Target, the cyclic di-GMP regulator CdgR from Enterobacteriaceae: MIASLDELYHSELFFLPAMDKNARLAGLEIIATFATEDGAVRMPTELVVPRLSVEEQYCLFVEKLALLETCQHFFIQHKLIAWLNLPPQLVAYYY

Starting nanobody binder, numbered sequentially: EVQLVESGGGLVKPGGSLRLSCAASGFTFRYALMAWFRQAPGKEREFVSKIPMFDRTNYADSVKGRFTISRDNAKNSLYLQMNSLRAEDTAVYYCARYGFRGLRLSPIWGQGTLVTVSS

The predicted pose of the binder on its target:
Amino acid sequence: MIASLDELYHSELFFLPAMDKNARLAGLEIIATFATEDGAVRMPTELVVPRLSVEEQYCLFVEKLALLETCQHFFIQHKLIAWLNLPPQLVAYYY
Amino acid sequence: EVQLVESGGGLVKPGGSLRLSCAASGFTFRYALMAWFRQAPGKEREFVSKIPMFDRTNYADSVKGRFTISRDNAKNSLYLQMNSLRAEDTAVYYCARYGFRGLRLSPIWGQGTLVTVSS
Repeated sequence: MIASLDELYHSELFFLPAMDKNARLAGLEIIATFATEDGAVRMPTELVVPRLSVEEQYCLFVEKLALLETCQHFFIQHKLIAWLNLPPQLVAYYY
Repeated sequence: EVQLVESGGGLVKPGGSLRLSCAASGFTFRYALMAWFRQAPGKEREFVSKIPMFDRTNYADSVKGRFTISRDNAKNSLYLQMNSLRAEDTAVYYCARYGFRGLRLSPIWGQGTLVTVSS
């Protein structure tokens, strides 16, 4: 039920590892899932993001940038690539 | 803690100009979707303009061609240049940063600065 998204759900950001051909860690993708406070119910990105307004999608992207900025020393120290998907709607609306 | 402090409001005659400023702190300003809203006495708060970290700005139809939004990321500051002011532009002007509360937009607002356009 999408109508309940604004009541109990929050974004949770995760790092997914990306490995190179030598099985070494090359980078991390930042992804979002959406969960209730107790974690009992989770909704995947593909169910939530298409129903967000352009402004809401923008703010989610900014949360990913803020997380990366907070963690940037780790990425630099270990020479890791950070991977963020830019939603097409943001490109069409704001570029 | 996010803080937005507006300044530059005042009394101006019709056809005049004012420049509003908003000093921002407590967040990464350069990424933020920033906006100006206004509220005239007895009316609902209405959108004026917004500016993302990218190039495309947006304006309410009532202010297009007269108002210009801009930002200075080095100074963490948002601006609104208001030209050709009219009596109907009289309002408290609010700086806003778009943000979330529970996946819904919940903008943070400044305290506002009063603009009065009067003969």

All structures and binding outcomes described here are computed predictions, not measurements.

## Candidate 1

In A32D+R56W+L103M+R104N, the binder gives up Ala32, which grazes target Tyr58, and Arg56, which lies against target Tyr94 and Tyr95. It also replaces Leu103, on target Leu5, Tyr9 and Phe34, and Arg104, on target Asp6. With these swaps in place, predicted binding is far weaker than for the baseline, here the starting design. No reliable binding arrangement emerges, so the cause is unresolved.

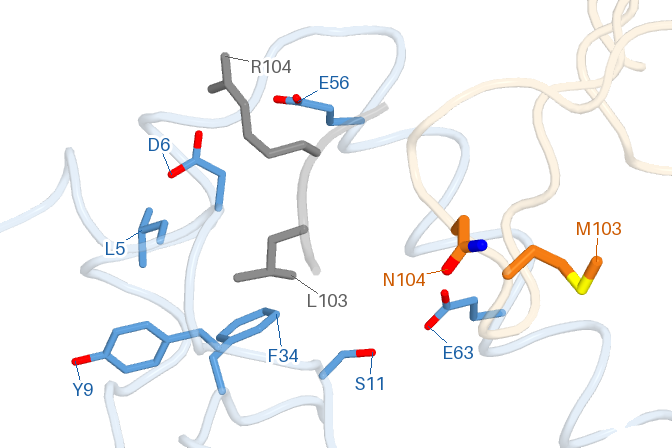
L103M and R104N overlaid on the earlier pose near target Leu5, Asp6, Tyr9 and Phe34, with old side chains gray, new ones orange and target residues blue. Dashes in these pictures mark polar contacts in a single prediction; the text follows the consensus of the predictions, so the two can differ.

## Candidate 2

L33K replaces a CDR1 leucine nestled against target Glu55, Tyr58 and Tyr94. The swap sharply weakens predicted affinity, and the binder's placement becomes uncertain. Despite the nearby glutamate, a charge probably fits poorly between the aromatic rings.

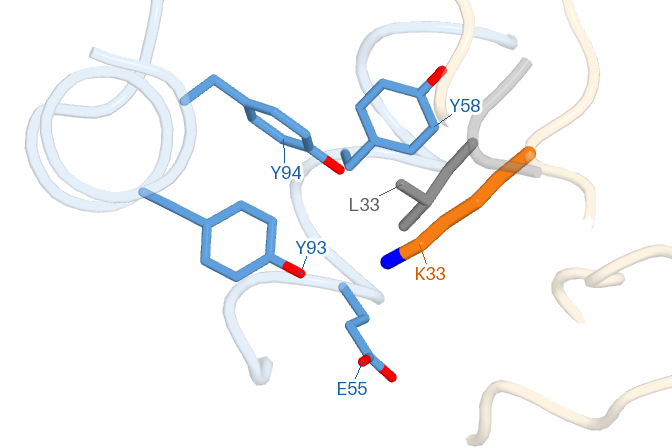
L33K beside target Glu55, Tyr58, Tyr93 and Tyr94.

## Candidate 3

K50L+D55V+G99Y+G102V replaces binder Lys50, which forms a salt bridge with target Glu55 and a hydrogen bond with Tyr93. Binder Asp55, Gly99 and Gly102 only skim the target. The variant's predicted affinity comes out far behind the baseline, with no dependable pose. Losing the salt bridge or stiffening CDR3 at its glycines could each contribute.

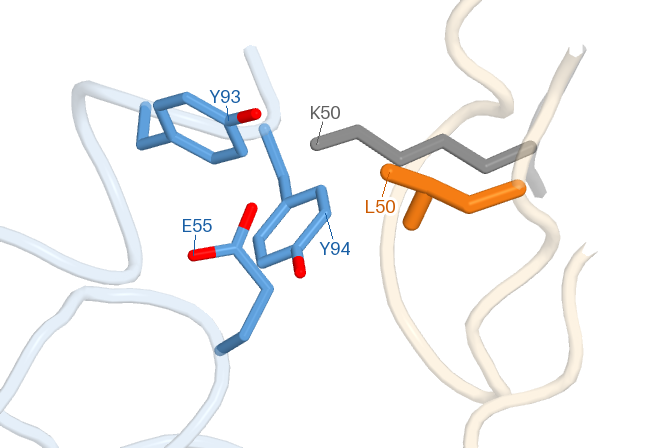
K50L beside target Glu55, Tyr93 and Tyr94.

## Candidate 4

F100L changes a CDR3 phenylalanine lying across target Glu56, Cys59, Leu60 and Glu63. With F100L in place, modelled binding is stronger than for the baseline. Leucine keeps these contacts except Glu63, and its smaller, branched side chain may fit the helix surface more easily than a ring. The swap is carried forward.

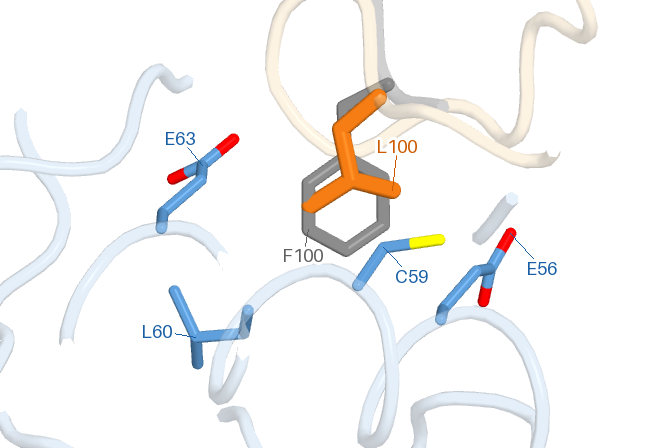
F100L against target Glu56, Cys59, Leu60 and Glu63.

## Candidate 5

Y98K+L103M alters CDR3, where Tyr98 rests on target Glu55 and Leu103 on target Asp6, Tyr9 and Phe34. The pair weakens predicted affinity. Lys98 gains a salt bridge to target Glu55 and Met103 reaches target Val48, but binder Leu33 and Lys50 lose hold of target Tyr94. That loss may outweigh the gains.

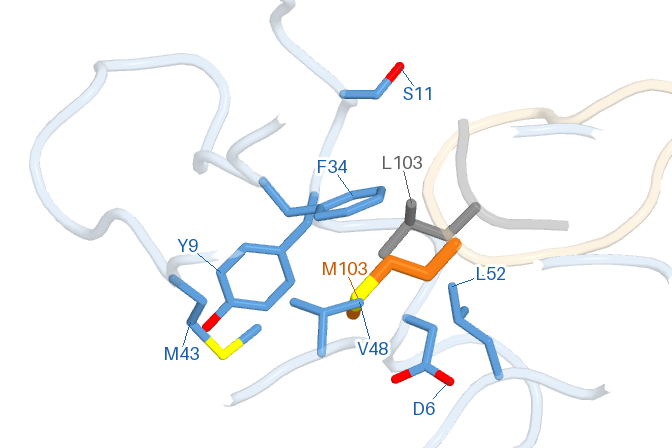
L103M among target Asp6, Tyr9, Phe34 and Val48.

## Candidate 6

N58D+Y98L+L100G+G102R replaces binder Tyr98, on target Glu55, and Leu100, on target Glu56, Cys59 and Leu60, along with the binder's lightly engaged Asn58 and Gly102. Computed affinity falls behind the baseline. Binder Asp58, Gly100 and Arg102 hydrogen-bond to target Tyr93, His10 and Tyr9, respectively. These bonds probably fail to repay the lost leucine packing and the broken hydrogen bonds to target Glu69 and Tyr94.

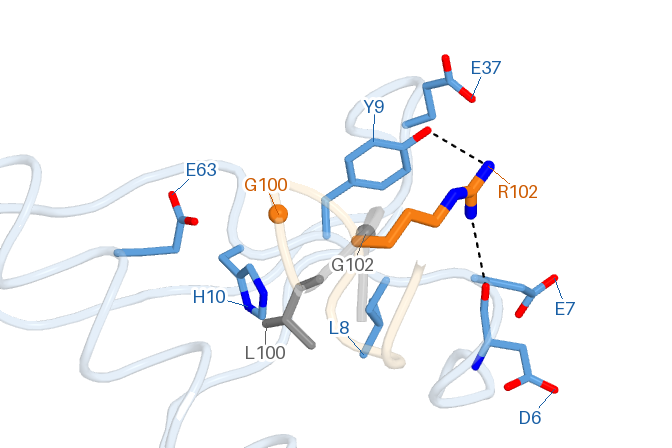
G102R and L100G near target Asp6, Tyr9, His10 and Glu63.

## Candidate 7

P52L+R56K+Y98L+G102R spans two binder loops. In CDR2, Pro52 touches target Tyr58 and Tyr94, and Arg56 bonds to the target backbone at Ala92 and Tyr94. In CDR3, Tyr98 meets target Glu55, and Gly102 brushes target Tyr9 and His10. With these swaps, predicted binding is stronger than for the baseline.

Leu52 extends to target Tyr93, Lys56 hydrogen-bonds to that residue's backbone, and Arg102 forms a salt bridge with target Glu37. Leu98 makes little contact. Fuller coverage of the tyrosines and the new charge pair may both help, and all four swaps enter the baseline.

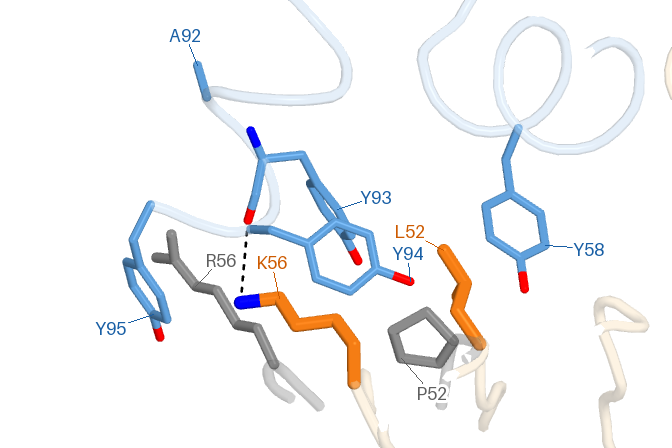
R56K and P52L beside target Tyr58, Ala92, Tyr93 and Tyr94.

## Candidate 8

T28Y+L52D+L100R+L105V replaces binder Thr28, hydrogen-bonded to target Glu69, and three leucines. Leu52 covers the target's tyrosine cluster, Leu100 its Glu56 and Leu60, and Leu105 its Glu55 and Glu56. The set greatly weakens predicted affinity and leaves no trustworthy pose. Putting charges at two nonpolar contact sites is a plausible cause.

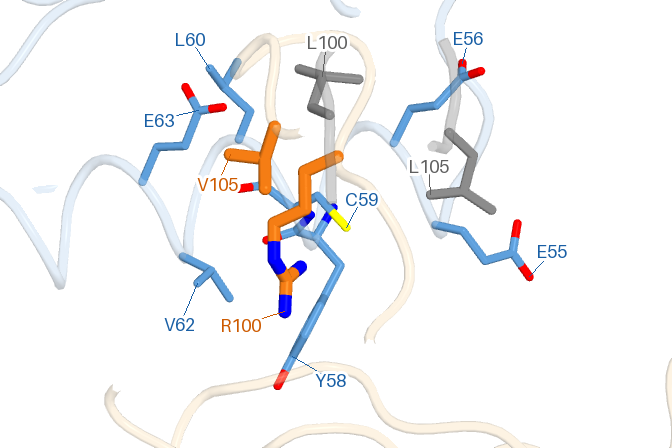
L100R and L105V overlaid on the earlier pose near target Glu55, Glu56 and Leu60.

## Candidate 9

G99T adds a side chain where CDR3 grazes target Cys59. Set against the baseline, expected affinity comes out about even. Threonine likewise only brushes Cys59, while binder Leu103 picks up target Asp6. The position seems to tolerate a small side chain without benefit, and Gly99 stays.

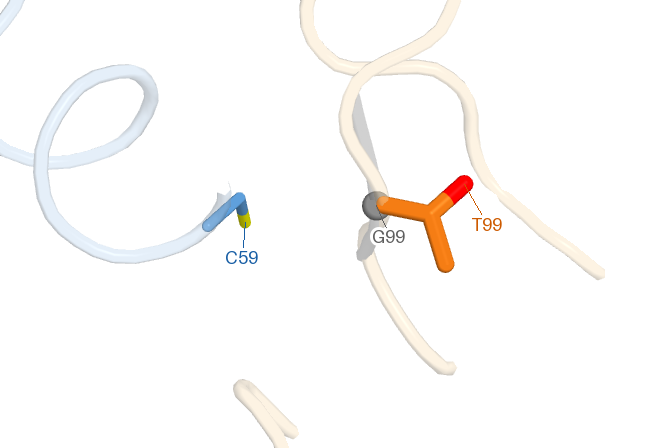
G99T beside target Cys59.

## Candidate 10

L52F+K56G changes binder Leu52, on target Tyr58, Tyr93 and Tyr94, and Lys56, which shares the latter two. With both in place, modelled binding is weaker than for the baseline. Phe52 reaches the same tyrosines, but Gly56 makes no lasting contact, and binder Met53 and Phe54 let go of target Tyr94. Either the bulkier ring or the missing lysine could loosen CDR2.

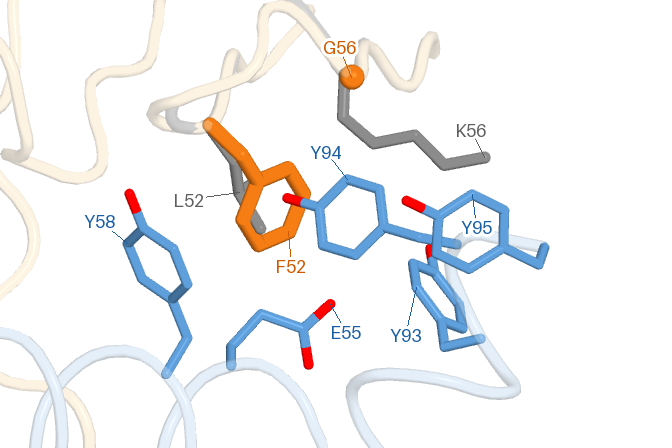
L52F and K56G near target Tyr58, Tyr93 and Tyr94.

## Candidate 11

L100S+R104S shortens binder Leu100, on target Glu56 and Leu60, and Arg104, salt-bridged to target Asp6. The pair lowers predicted affinity. Ser100 hydrogen-bonds to target Glu56, but the salt bridges to target Asp6 and Glu37 disappear, as does packing by binder Leu105. The serines appear too small to hold CDR3 in place.

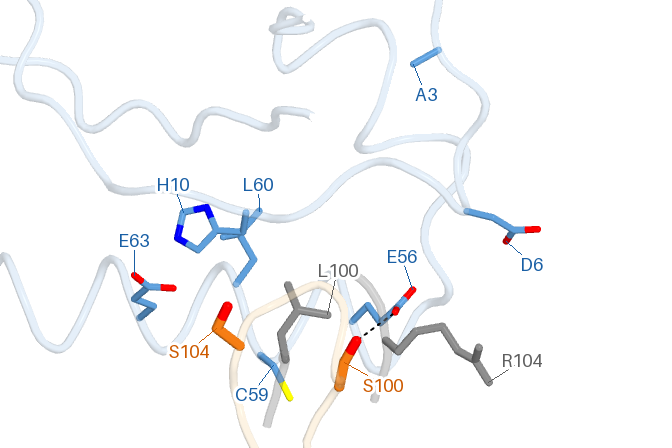
L100S and R104S near target Asp6, His10, Glu56 and Leu60.

## Candidate 12

F54M+R102Y replaces binder Phe54, resting on target Tyr94, and Arg102, paired with target Glu37. Computed affinity comes out roughly level with the baseline. Met54 keeps the tyrosine contact, while Tyr102 hydrogen-bonds to target Glu37 and touches Leu8, perhaps offsetting the lost salt bridge. Neither swap is kept.

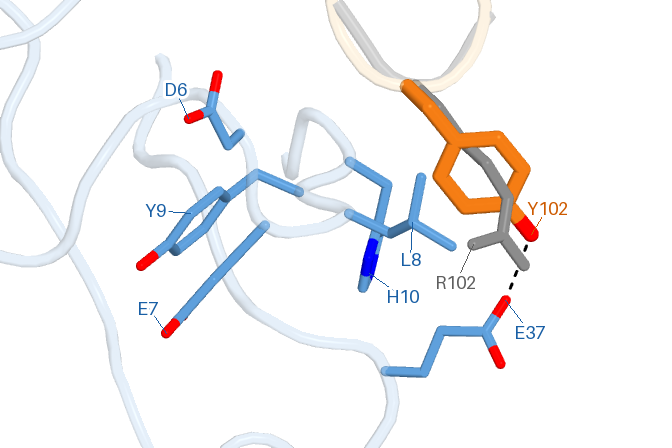
R102Y near target Leu8 and Glu37.

## Candidate 13

K50R exchanges the CDR2 lysine that forms a salt bridge with target Glu55. With arginine in place, predicted binding is about the same as for the baseline. The bridge and packing persist, suggesting that either positive side chain serves. Lys50 is retained.

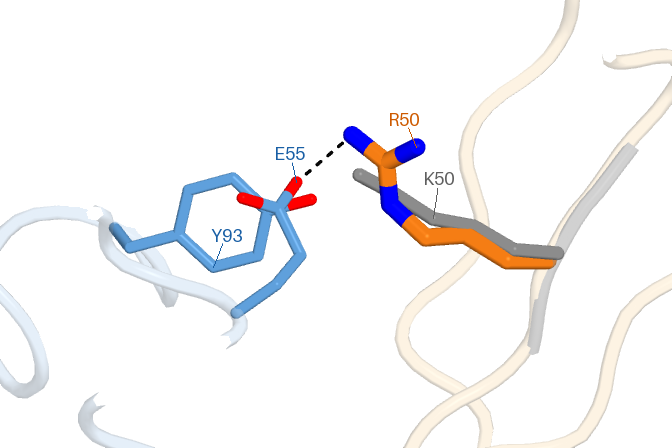
K50R beside target Glu55 and Tyr93.

## Candidate 14

M53D+F54G+L100N+R104S alters binder Met53, against target Tyr58 and Phe61, and Phe54, against target Tyr94. It also replaces Leu100, on target Glu56 and Leu60, and Arg104, paired with target Asp6. The swaps severely weaken predicted affinity, and no convincing complex forms. Stripping nonpolar bulk from two loops while removing a salt bridge probably leaves too little to anchor the binder.

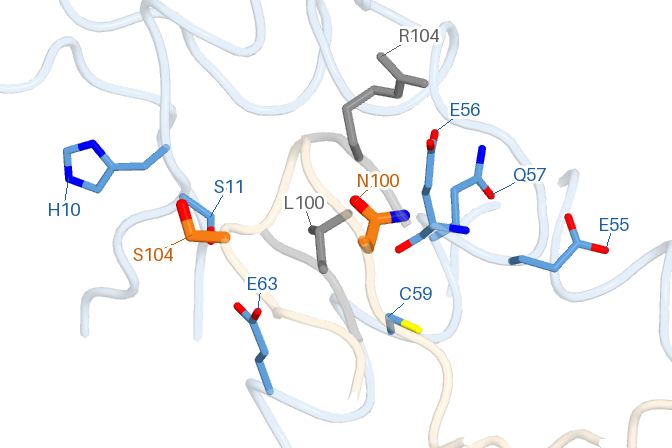
R104S and L100N overlaid on the earlier pose near target His10, Glu56 and Cys59.

## Candidate 15

L52P restores the original proline where binder Leu52 contacts target Tyr58, Tyr93 and Tyr94. Predicted affinity comes out behind the baseline. Proline no longer reaches Tyr93, and binder Met53 and Lys56 lose hydrogen bonds to target Tyr94 and Tyr93, respectively. This single swap isolates a benefit of Leu52, which likely both packs directly and positions its neighbors.

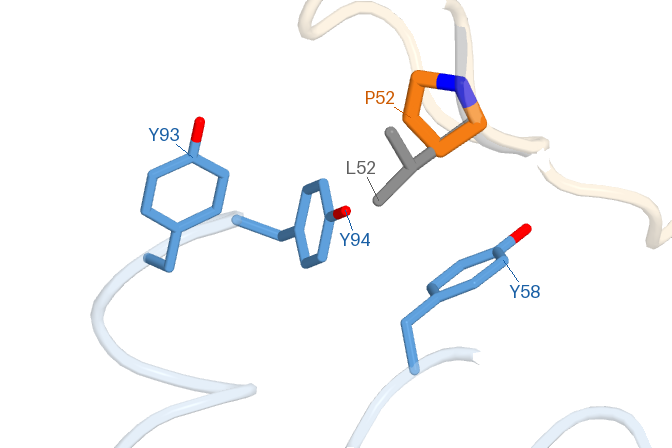
L52P against target Tyr58, Tyr93 and Tyr94.

## Candidate 16

L33Y+G99M+L100R+L103Y enlarges four binder residues. Leu33 touches target Glu55, Tyr58 and Cys59; Gly99 skims target Cys59; Leu100 meets target Glu56 and Leu60; and Leu103 sits on target Tyr9 and Phe34. With these swaps, modelled binding is far weaker than for the baseline.

Tyr33 and Met99 keep the same partners, Arg100 gains a salt bridge to target Glu63, and Tyr103 shifts to target Asp6, Glu7 and His10. Leaving the aromatic patch may be costly, but the contacts do not explain so large a drop.

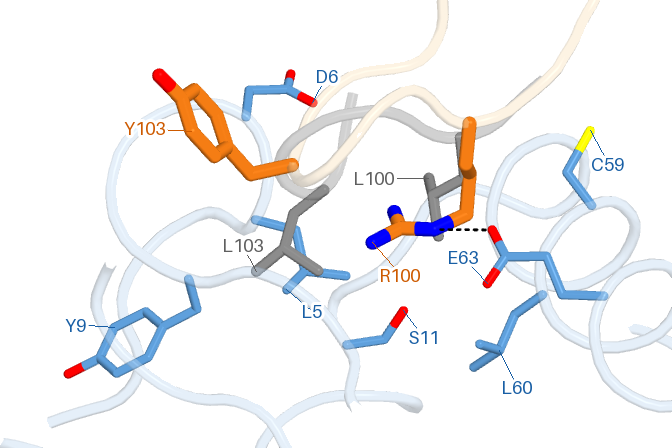
L103Y and L100R near target Asp6, Tyr9, Leu60 and Glu63.

## Candidate 17

M53V+K56W changes binder Met53, against target Tyr58 and Phe61, and Lys56, bonded to the backbone of target Tyr93. The pair reduces expected affinity. Val53 loses target Phe61 and a backbone bond to Tyr94, while Trp56 trades target Tyr93 for Leu90 and Val91. The bridge to target Glu37 also breaks. Tryptophan's new contacts seem not to compensate for a looser grip on the aromatic cluster.

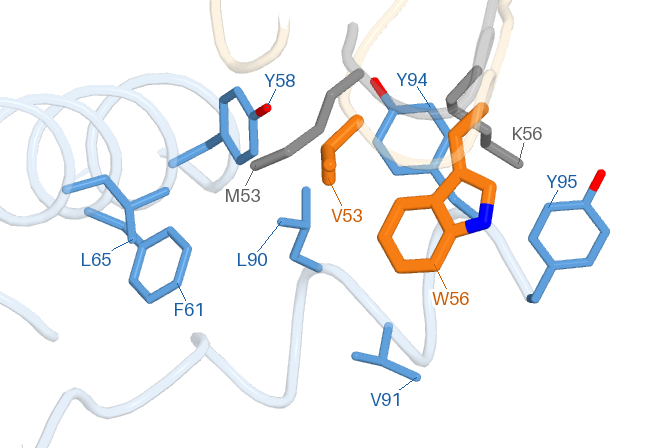
K56W and M53V near target Tyr58, Phe61, Leu90, Val91 and Tyr94.

## Candidate 18

L52P+G99T+L100G+R102G replaces binder Leu52 on the target's tyrosines, Gly99 near its Cys59, Leu100 on its Glu56 and Leu60, and Arg102 at its Glu37. Predicted affinity ends up far behind the baseline, without a credible pose. Proline is already unfavorable alone, and the two new glycines probably add to the cost by removing CDR3 anchors.

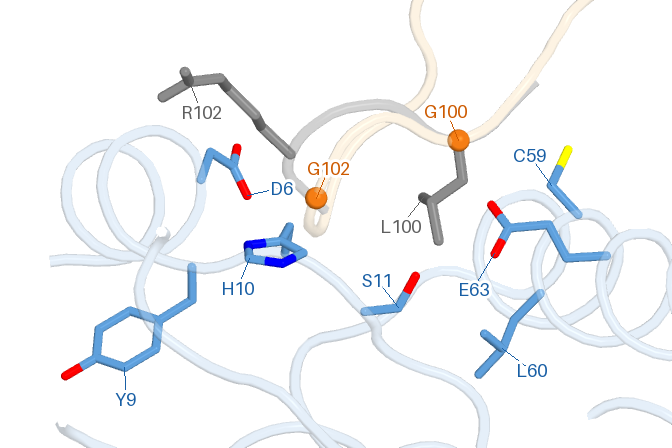
R102G and L100G overlaid on the earlier pose near target Tyr9, Cys59 and Leu60.

## Candidate 19

R30L+N58D replaces CDR1 Arg30, salt-bridged to target Glu69, and CDR2 Asn58, which grazes target Tyr93. With both in place, predicted binding is stronger than for the baseline. Leu30 has no persistent partner, Asp58 remains marginal, and binder Leu100 gains contact with target Glu63. These changes do not clearly explain the gain or show which swap is responsible. Both are kept.

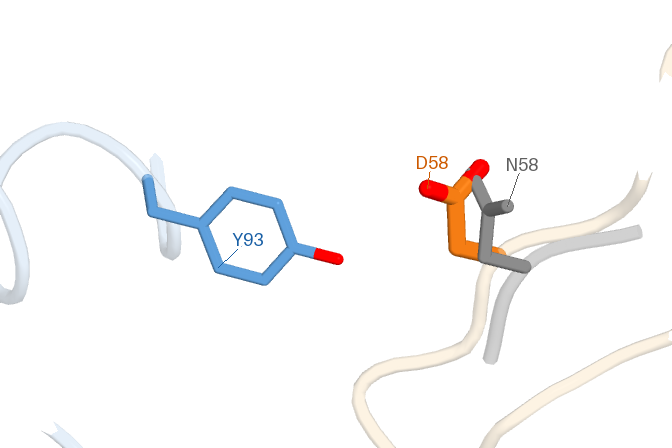
N58D beside target Tyr93.

## Final design

Candidate 19 is the best design overall, carrying R30L+P52L+R56K+N58D+Y98L+F100L+G102R. Its predicted binding is far stronger than that of the starting nanobody, although confidence in the modelled interface is moderate.

Final sequence: EVQLVESGGGLVKPGGSLRLSCAASGFTFLYALMAWFRQAPGKEREFVSKILMFDKTDYADSVKGRFTISRDNAKNSLYLQMNSLRAEDTAVYYCARLGLRRLRLSPIWGQGTLVTVSS

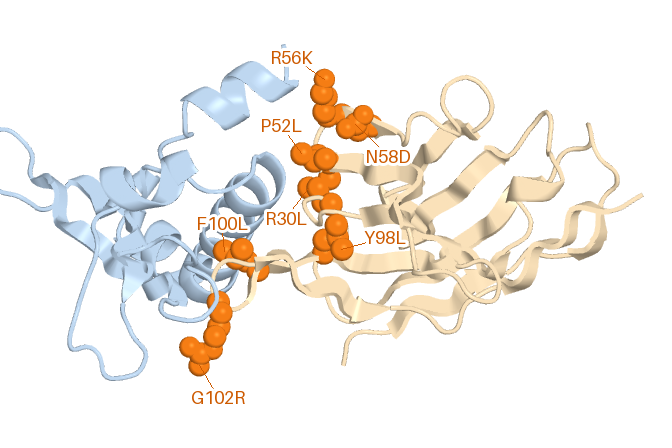
The final complex, with the target pale blue, the binder pale orange and side chains that differ from the start as orange spheres.

## What the predictions favor

The predictions favor nonpolar coverage of target Tyr58, Tyr93 and Tyr94 by binder Leu33, Leu52, Met53 and Phe54. Leucine outperforms proline at 52, methionine appears acceptable at 54, and binder Lys56 adds a hydrogen bond to the target backbone. In CDR3, leucine is preferred to phenylalanine at 100, against target Leu60. Binder Leu103 covers target Leu5, Tyr9 and Phe34, and binder Leu105 lies along target Glu55 and Glu56.

Around this packing, the favored designs meet the target's acidic residues with lysine or arginine at binder position 50 for Glu55, arginine or perhaps tyrosine at 102 for Glu37, and arginine at 104 for Asp6. Binder Thr28 and Tyr31 hydrogen-bond to target Glu69, where a salt bridge appears dispensable.

The predictions disfavor lysine at binder position 33. On the less certain evidence of combined swaps, they also disfavor aspartate at 52 or 53, glycine or polar residues at 100, and glycine or tryptophan at 56. New salt bridges or hydrogen bonds are unlikely to improve predicted binding if they displace the nonpolar contacts on the target's aromatic patches and central helix.